# Nanobody substitutions against a DUF2442 domain-containing protein

Target, a DUF2442 domain-containing protein from Bacteroidota: MSTSANKQFDAIDNIIFKEGLRIKAVDIHPELDLITIYLNTKAVLSQNISSYALLRGVEKPQLLQYELIGGGIGIHWPLLDEDLSLKGFLQDELRRVVKSDKAPIAA

Starting nanobody, numbered sequentially along the chain: EVQLVESGGGLVQPGGSLTLSCAASGFTFTGAIMAWYRQAPGKKRELVAFIANDGMAEYMDSVKGRFTISRDNAKNSVYLQMNSLRAEDTAVYYCAALSLDTMELSWGQGTLVTVSS

Modelled complex:
């Protein structure tokens, strides 16, 4: 019995591969605990570096040595042999509001 | 400007069905992922389902097969059909929109669903 769950595209896969959403650039500021991605739609997403277990506690020189993969579908850190995917960033954004349980009241 | 107005919540018995609706205005509806979240008492708000502009949808595992999200781009509306309801589905349900141009997440006021005998 196969447990491979990724044989078909889900809705986020369509946004990336059919609609062409891509990471265009990345800024990493370890001193501020910030990683920022810039999308080809001009949108900007920021996350705390410490919120990613694979990046937590990594020394500055290793964090700054990254590359975009697949034309912007992910970020690879060669010295860590780790990736963060654009799909993962979108999933995290959809779930981000759960963690910051402030009242969503527009003033 | 952005408004998301939920309706359709209420009290239902276990095994029952309910349809939630959300009317959207003040933004480009077809440029957004539409979603339903829920928050049970004492729990974190969790994503229930979302639907892209082309109608492709994703669901959390516990509702898959029982809930169906849909959208009507001509009416700027999103729906959640909830079947085979269980006590654990009791929560405030929120309509949400994630604009792909800004990555800004907007919320509705919520509508209460209570599943109780």
């Amino acid at each position: 019995m196969s447990t491979s769950a990724n044989k078909q595209f889900d809705a986020i896969d369509n946004i990336i591969f059919k609609e062409g959403l891509r990471i265009k650039a990345v800024d990493i500021h370890p001193e501020l605990d910030l990683i920022t991605i810039y999308l080809n739609t001009k949108a900007v997403l920021s996350q705390n570096i410490s919120s990613y277990a694979l990046l937590r506690g990594v020394e500055k020189p290793q964090l700054l040595q990254y590359e975009l993969i697949g034309g912007g579908i992910g970020i690879h850190w060669p010295l860590l042999d780790e990736d963060l995917s654009l799909k993962g960033f979108l999933q995290d954004e959809l779930r981000r509001v759960v963690k910051s349980d402030k009242a969503p009241i527009a003033a | 400007e952005v408004q998301l107005v939920e309706s359709g919540g209420g009290l239902v018995q276990p095994g029952g069905s309910l349809t939630l609706s959300c009317a959207a205005s003040g933004f480009t509806f077809t440029g957004a992922i539409m979603a339903w979240y829920r928050q049970a008492p004492g729990k974190k708000r969790e994503l229930v389902a979302f639907i892209a502009n082309d109608g492709m949808a994703e669901y959390m595992d516990s509702v898959k097969g029982r809930f169906t999200i849909s959208r009507d781009n001509a009416k700027n509306s999103v729906y959640l059909q909830m079947n085979s309801l269980r006590a654990e589905d009791t929560a405030v349900y929120y309509c949400a929109a994630l604009s792909l141009d800004t990555m800004e997440l907007s919320w509705g006021q919520g509508t209460l669903v209570t599943v109780s005998s």

Nothing was measured in a lab: the structures were predicted, and each effect was judged from the model's scoring of the interface.

## 1. A52W

Predicted affinity decreased with A52W in CDR2. Neither the starting nanobody nor this mutant could be placed reliably on the target, so contacts could not explain the loss. The starting sequence remained the template.

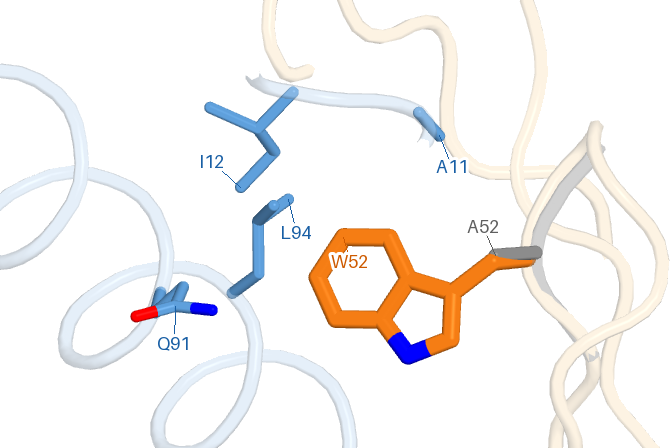
A52W near target A11, I12 and L94, with the old binder laid onto the new pose (old side chain gray, new orange, target residues blue). Throughout, dashed lines are the polar contacts of just the one model drawn; some don't hold up in repeat predictions, and the text doesn't count them.

## 2. L98H

The CDR3 mutant L98H was inferior by the score and was dropped. It replaced a hydrophobic side chain with a more polar ring, but both poses were too uncertain to interpret.

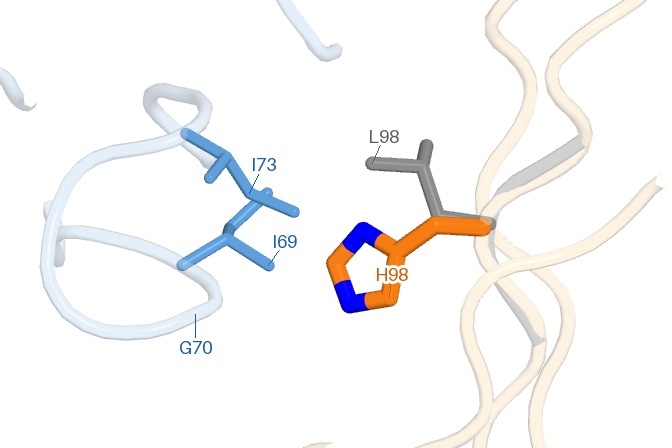
L98H near target I69, G70 and I73, with the old binder laid onto the new pose.

## 3. G31R

G31R in CDR1 increased predicted affinity and became the template. The glycine version had no dependable pose, whereas the arginine formed a salt bridge with target E19. That charge pair may have helped settle the nanobody into one orientation.

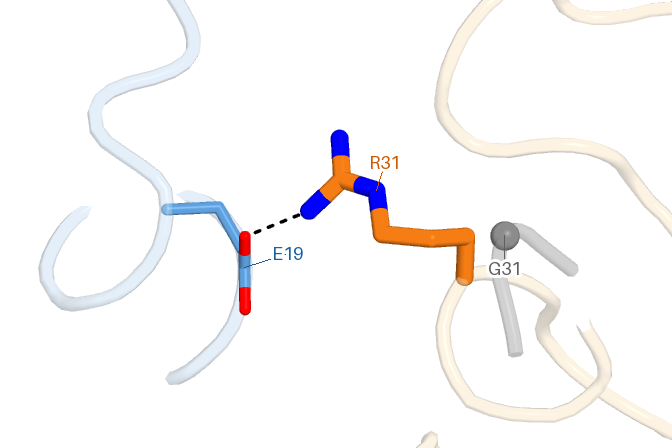
G31R beside target E19.

## 4. M56A

Shortening a CDR2 side chain with M56A was computed to be unfavorable. Methionine had rested against target D10 and A11, and with alanine the docking became uncertain. A lone methyl group probably could not cover that patch, and M56 stayed.

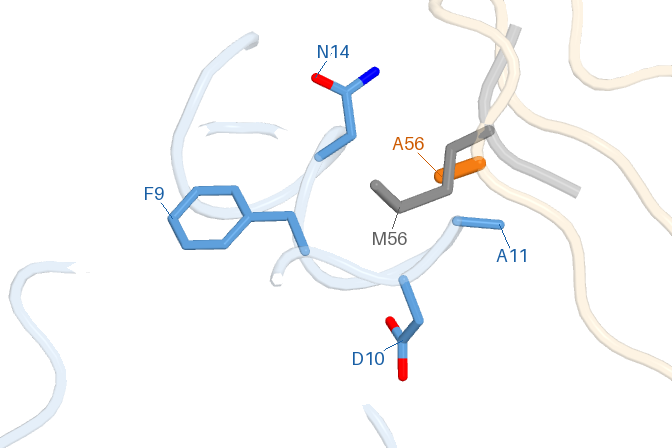
M56A with target F9, D10, A11 and N14.

## 5. L105F

L105F in CDR3 was superior by the score and was carried forward. Leucine had contacted target V97, while phenylalanine lay against target E93 and L94. The broad, flat ring plausibly covered this helical surface better.

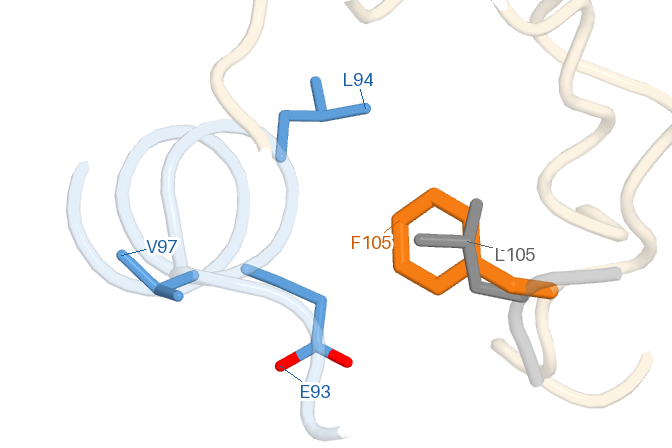
L105F with target E93, L94 and V97.

## 6. F105I

At the same position, F105I decreased predicted affinity. Isoleucine gave up the packing on target E93 and L94 and found no consistent contact of its own. Its shorter, β-branched shape likely lacked the reach of phenylalanine, which was retained.

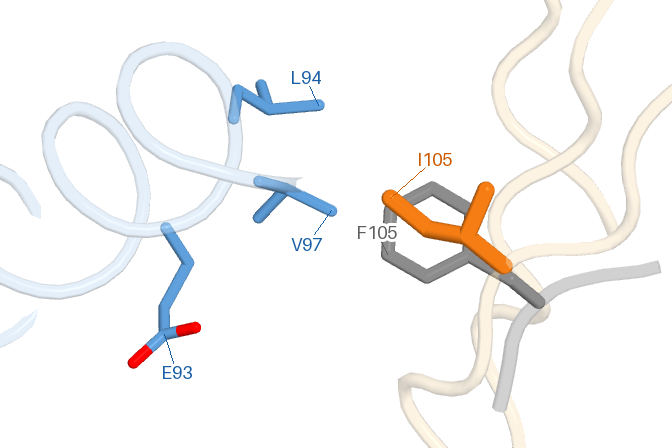
F105I near target E93, L94 and V97.

## 7. D101Y

The CDR3 substitution D101Y was computed to be strongly unfavorable and was discarded. Aspartate had only grazed target T41 and A43, yet the mutant had no reliable pose. Such light contacts explained little, though the ring may have been too bulky or altered the loop's shape.

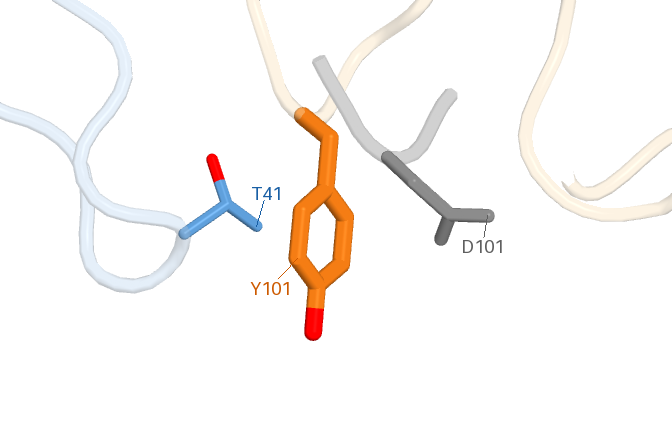
D101Y beside target T41.

## 8. A52M

Predicted affinity decreased sharply with A52M in CDR2, leaving the template unchanged. Alanine had nestled against target A11 and I15, but the methionine mutant could not be docked with confidence. The space beside that helix was probably too shallow for a long side chain.

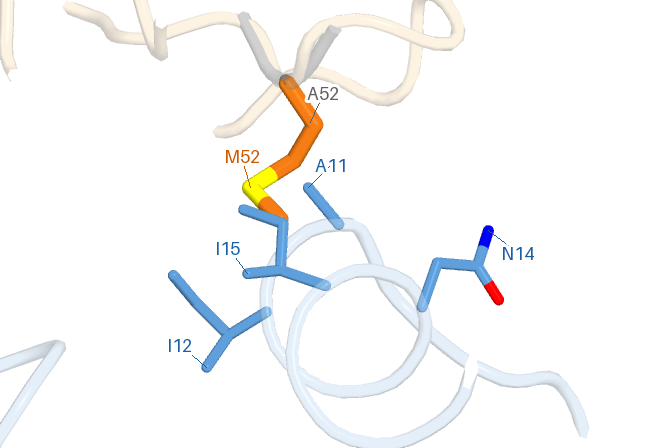
A52M laid onto the earlier design's pose, with target A11, I12, N14 and I15.

## 9. M56D

M56D in CDR2 was inferior by the score and was set aside. Aspartate kept methionine's contact with target A11 but lost the one with target D10. As with alanine, reduced reach and nonpolar surface were likely costs, perhaps compounded here by repulsion between the two aspartates.

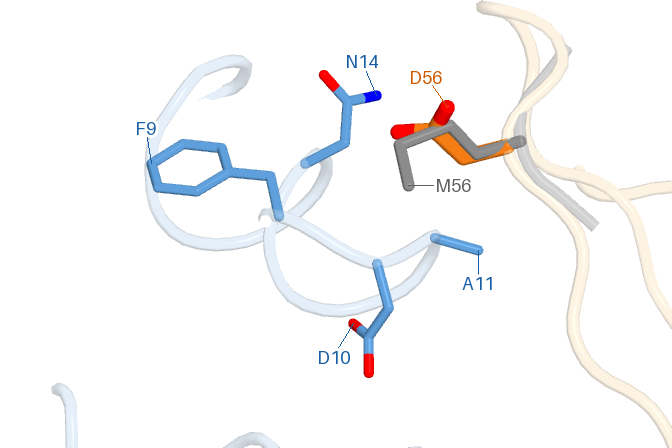
M56D near target F9, D10, A11 and N14.

## 10. A57V

A large decrease in predicted affinity followed A57V in CDR2, so alanine stayed. It had merely brushed target A11, and with valine the pose became uncertain. The contacts offered no clear cause, although β-branching might have strained the nanobody's local backbone.

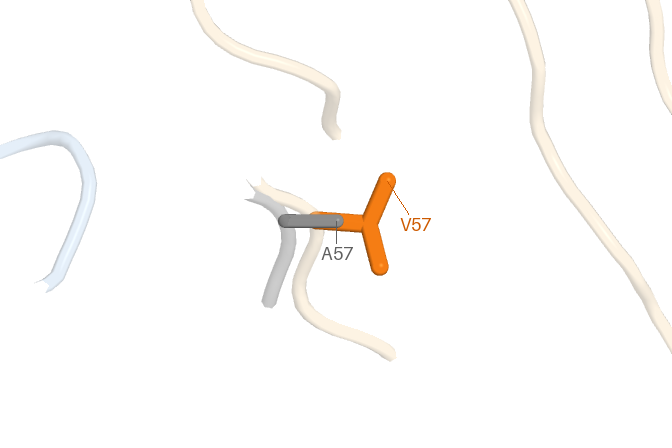
A57V, with no target residue close enough to be drawn.

## 11. F50W

F50W in CDR2 was far inferior by the score and was rejected. Phenylalanine had bridged target I12 and L94, hydrophobic residues far apart in sequence. Tryptophan left no trustworthy pose, suggesting that its larger double ring did not fit there.

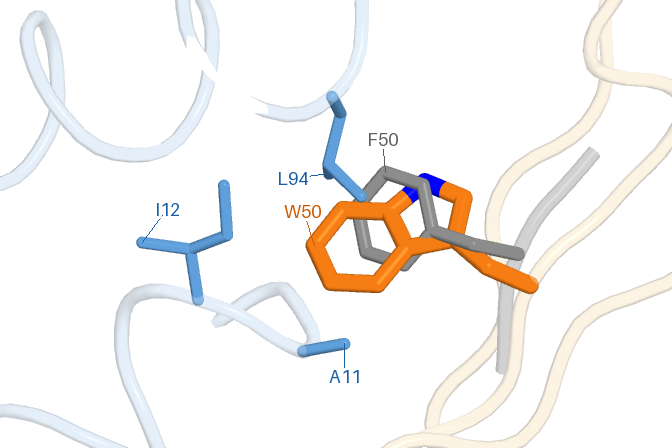
F50W with target A11, I12 and L94.

## 12. D54S

D54S in CDR2 was computed to be favorable and joined the template. Aspartate had made a hydrogen bond to target N14 and a salt bridge with target K18, whereas serine only skimmed target N14 and E19.

The pose shifted, and binder N53 lost its hydrogen bond to target E19. In exchange, binder M56 and Y94 gained packing on target F9 and P104, respectively, and binder L100 gained a backbone hydrogen bond to target T41. The new fit apparently outweighed the lost polar contacts.

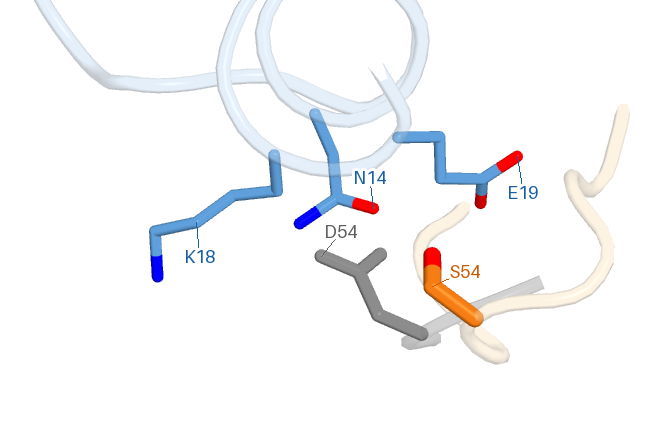
D54S with target N14, K18 and E19.

## 13. L100Y

With L100Y in CDR3, predicted affinity decreased greatly, and leucine was kept. Tyrosine still contacted target I15 and added target E19, but the backbone hydrogen bond to target T41 disappeared. The nanobody also moved, separating its Y37, A52 and Y94 from target V97, I15 and P104, respectively. Accommodating the ring seemed to cost packing across the interface.

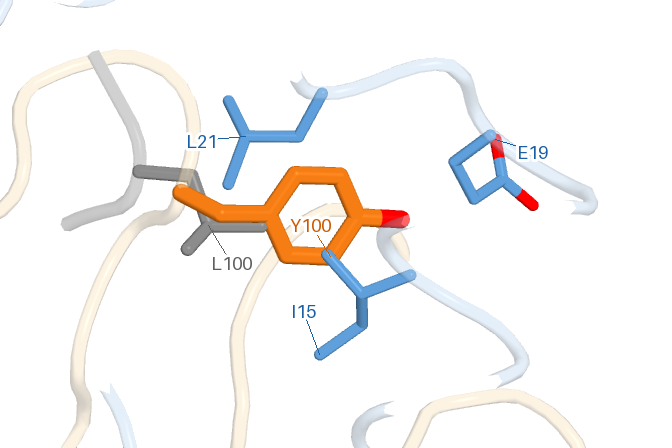
L100Y near target I15, E19 and L21.

## 14. R31T

R31T in CDR1 left predicted affinity essentially unchanged, so the template kept arginine. In this template R31 only lightly touched target T41, and threonine made no persistent contact. The pose moved, with binder Y37 leaving target V97 and binder A52 leaving target I15. Arginine appeared dispensable in this background, where it was not paired with target E19.

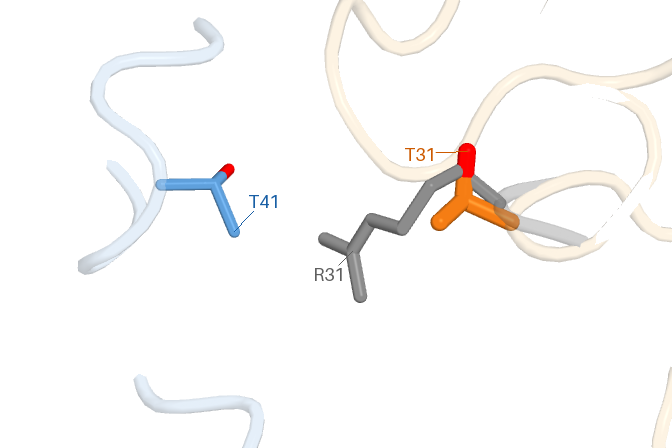
R31T beside target T41.

## 15. F50M

The CDR2 substitution F50M was computed to be highly unfavorable and was not kept. Phenylalanine's packing on target I12 and L94 gave way to an unreliable pose. Together with F50W, this suggested that the site needed the size and shape of a phenyl ring as well as hydrophobicity.

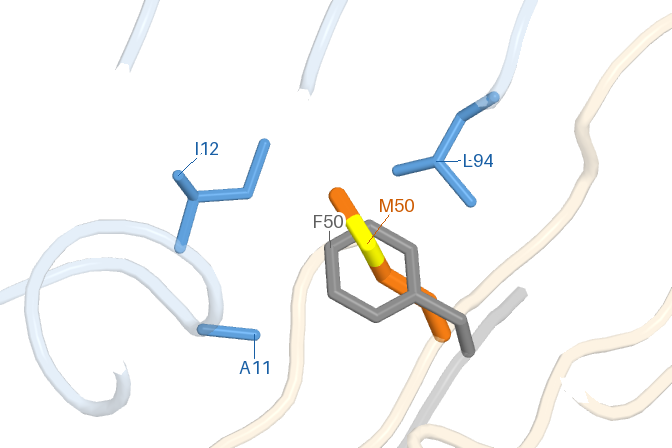
F50M near target A11, I12 and L94.

## 16. F105Y

Adding a hydroxyl in CDR3 through F105Y decreased predicted affinity, so F105 remained. Phenylalanine had touched target E93, L94 and V97. Tyrosine kept only E93, adding a hydrogen bond to its backbone. Elsewhere, binder R45 and W107 reached target P104, while binder Y37 lost target V97. The gains probably did not repay the lost hydrophobic packing.

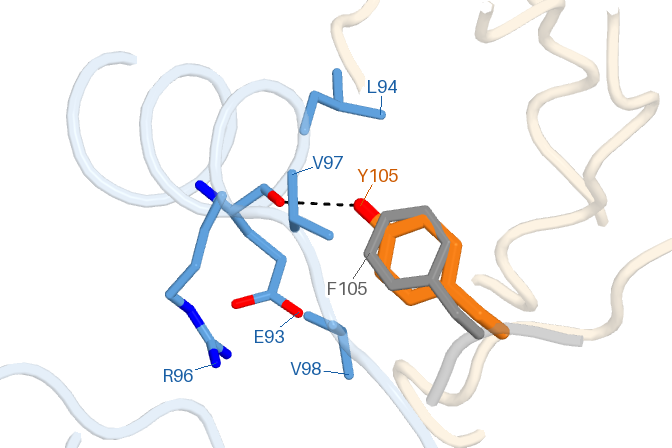
F105Y with target E93, L94, R96, V97 and V98.

## 17. A52V

A52V in CDR2 was superior by the score and became the template. Alanine had contacted only target I15, while valine reached both A11 and I15. As the pose adjusted, binder K44 met target V97, binder Y37 and F105 lost it, and binder R45 lost target V98. Compact valine plausibly filled a space too small for methionine or tryptophan.

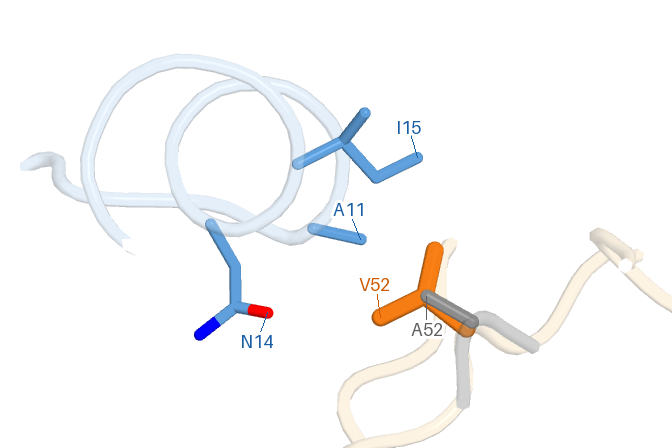
A52V with target A11, N14 and I15.

## 18. M103L

M103L in CDR3 was computed to be unfavorable and was not adopted. Leucine preserved methionine's contacts with target L39, A43 and L45 but missed target L90. Although binder D101 gained a backbone-to-backbone hydrogen bond with target A43, methionine's reach from the target's strands to its helix seemed to matter more.

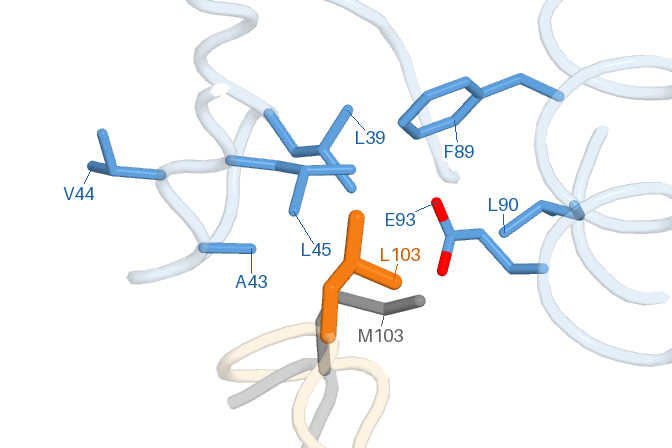
M103L among target residues including L39, A43, L45 and L90.

## The resulting design and what the target favors

The best design overall was G31R/A52V/D54S/L105F, which was far superior to the start by the score and had a confidently predicted interface.

Its sequence: EVQLVESGGGLVQPGGSLTLSCAASGFTFTRAIMAWYRQAPGKKRELVAFIVNSGMAEYMDSVKGRFTISRDNAKNSVYLQMNSLRAEDTAVYYCAALSLDTMEFSWGQGTLVTVSS

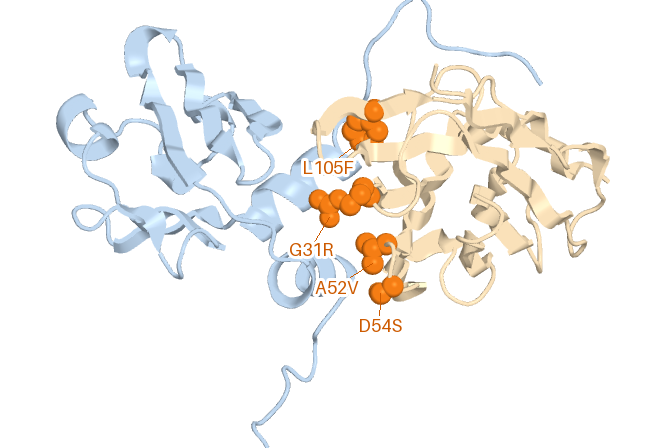
The whole final complex, with the target pale blue, the binder pale orange and the side chains that differ from the start as orange spheres.

The predictions favored closely fitted hydrophobic side chains over target A11, I12, I15 and L94. On the binder, that meant a phenyl ring at 50, compact valine at 52, leucine at 100 and phenylalanine at 105. Long, flexible methionines were preferred at 56, along target F9, D10, A11 and N14, and at 103, against target L39, A43, L45 and L90. Binder I33, L47 and L98 also gathered around target L94.

Polar contacts were a less dependable guide. Binder R31 paired with target E19 in the final model, but threonine had done about as well in an earlier template, and serine at binder position 54 was preferred over a salt-bridging aspartate.

The binder changes that the predictions disfavored were oversized residues at 50, 52 and 100, added bulk at the lightly contacting positions 57 and 101, shorter side chains at 56 and 103, histidine at 98, and the tested replacements for either phenyl ring, even those as similar as tyrosine at 105.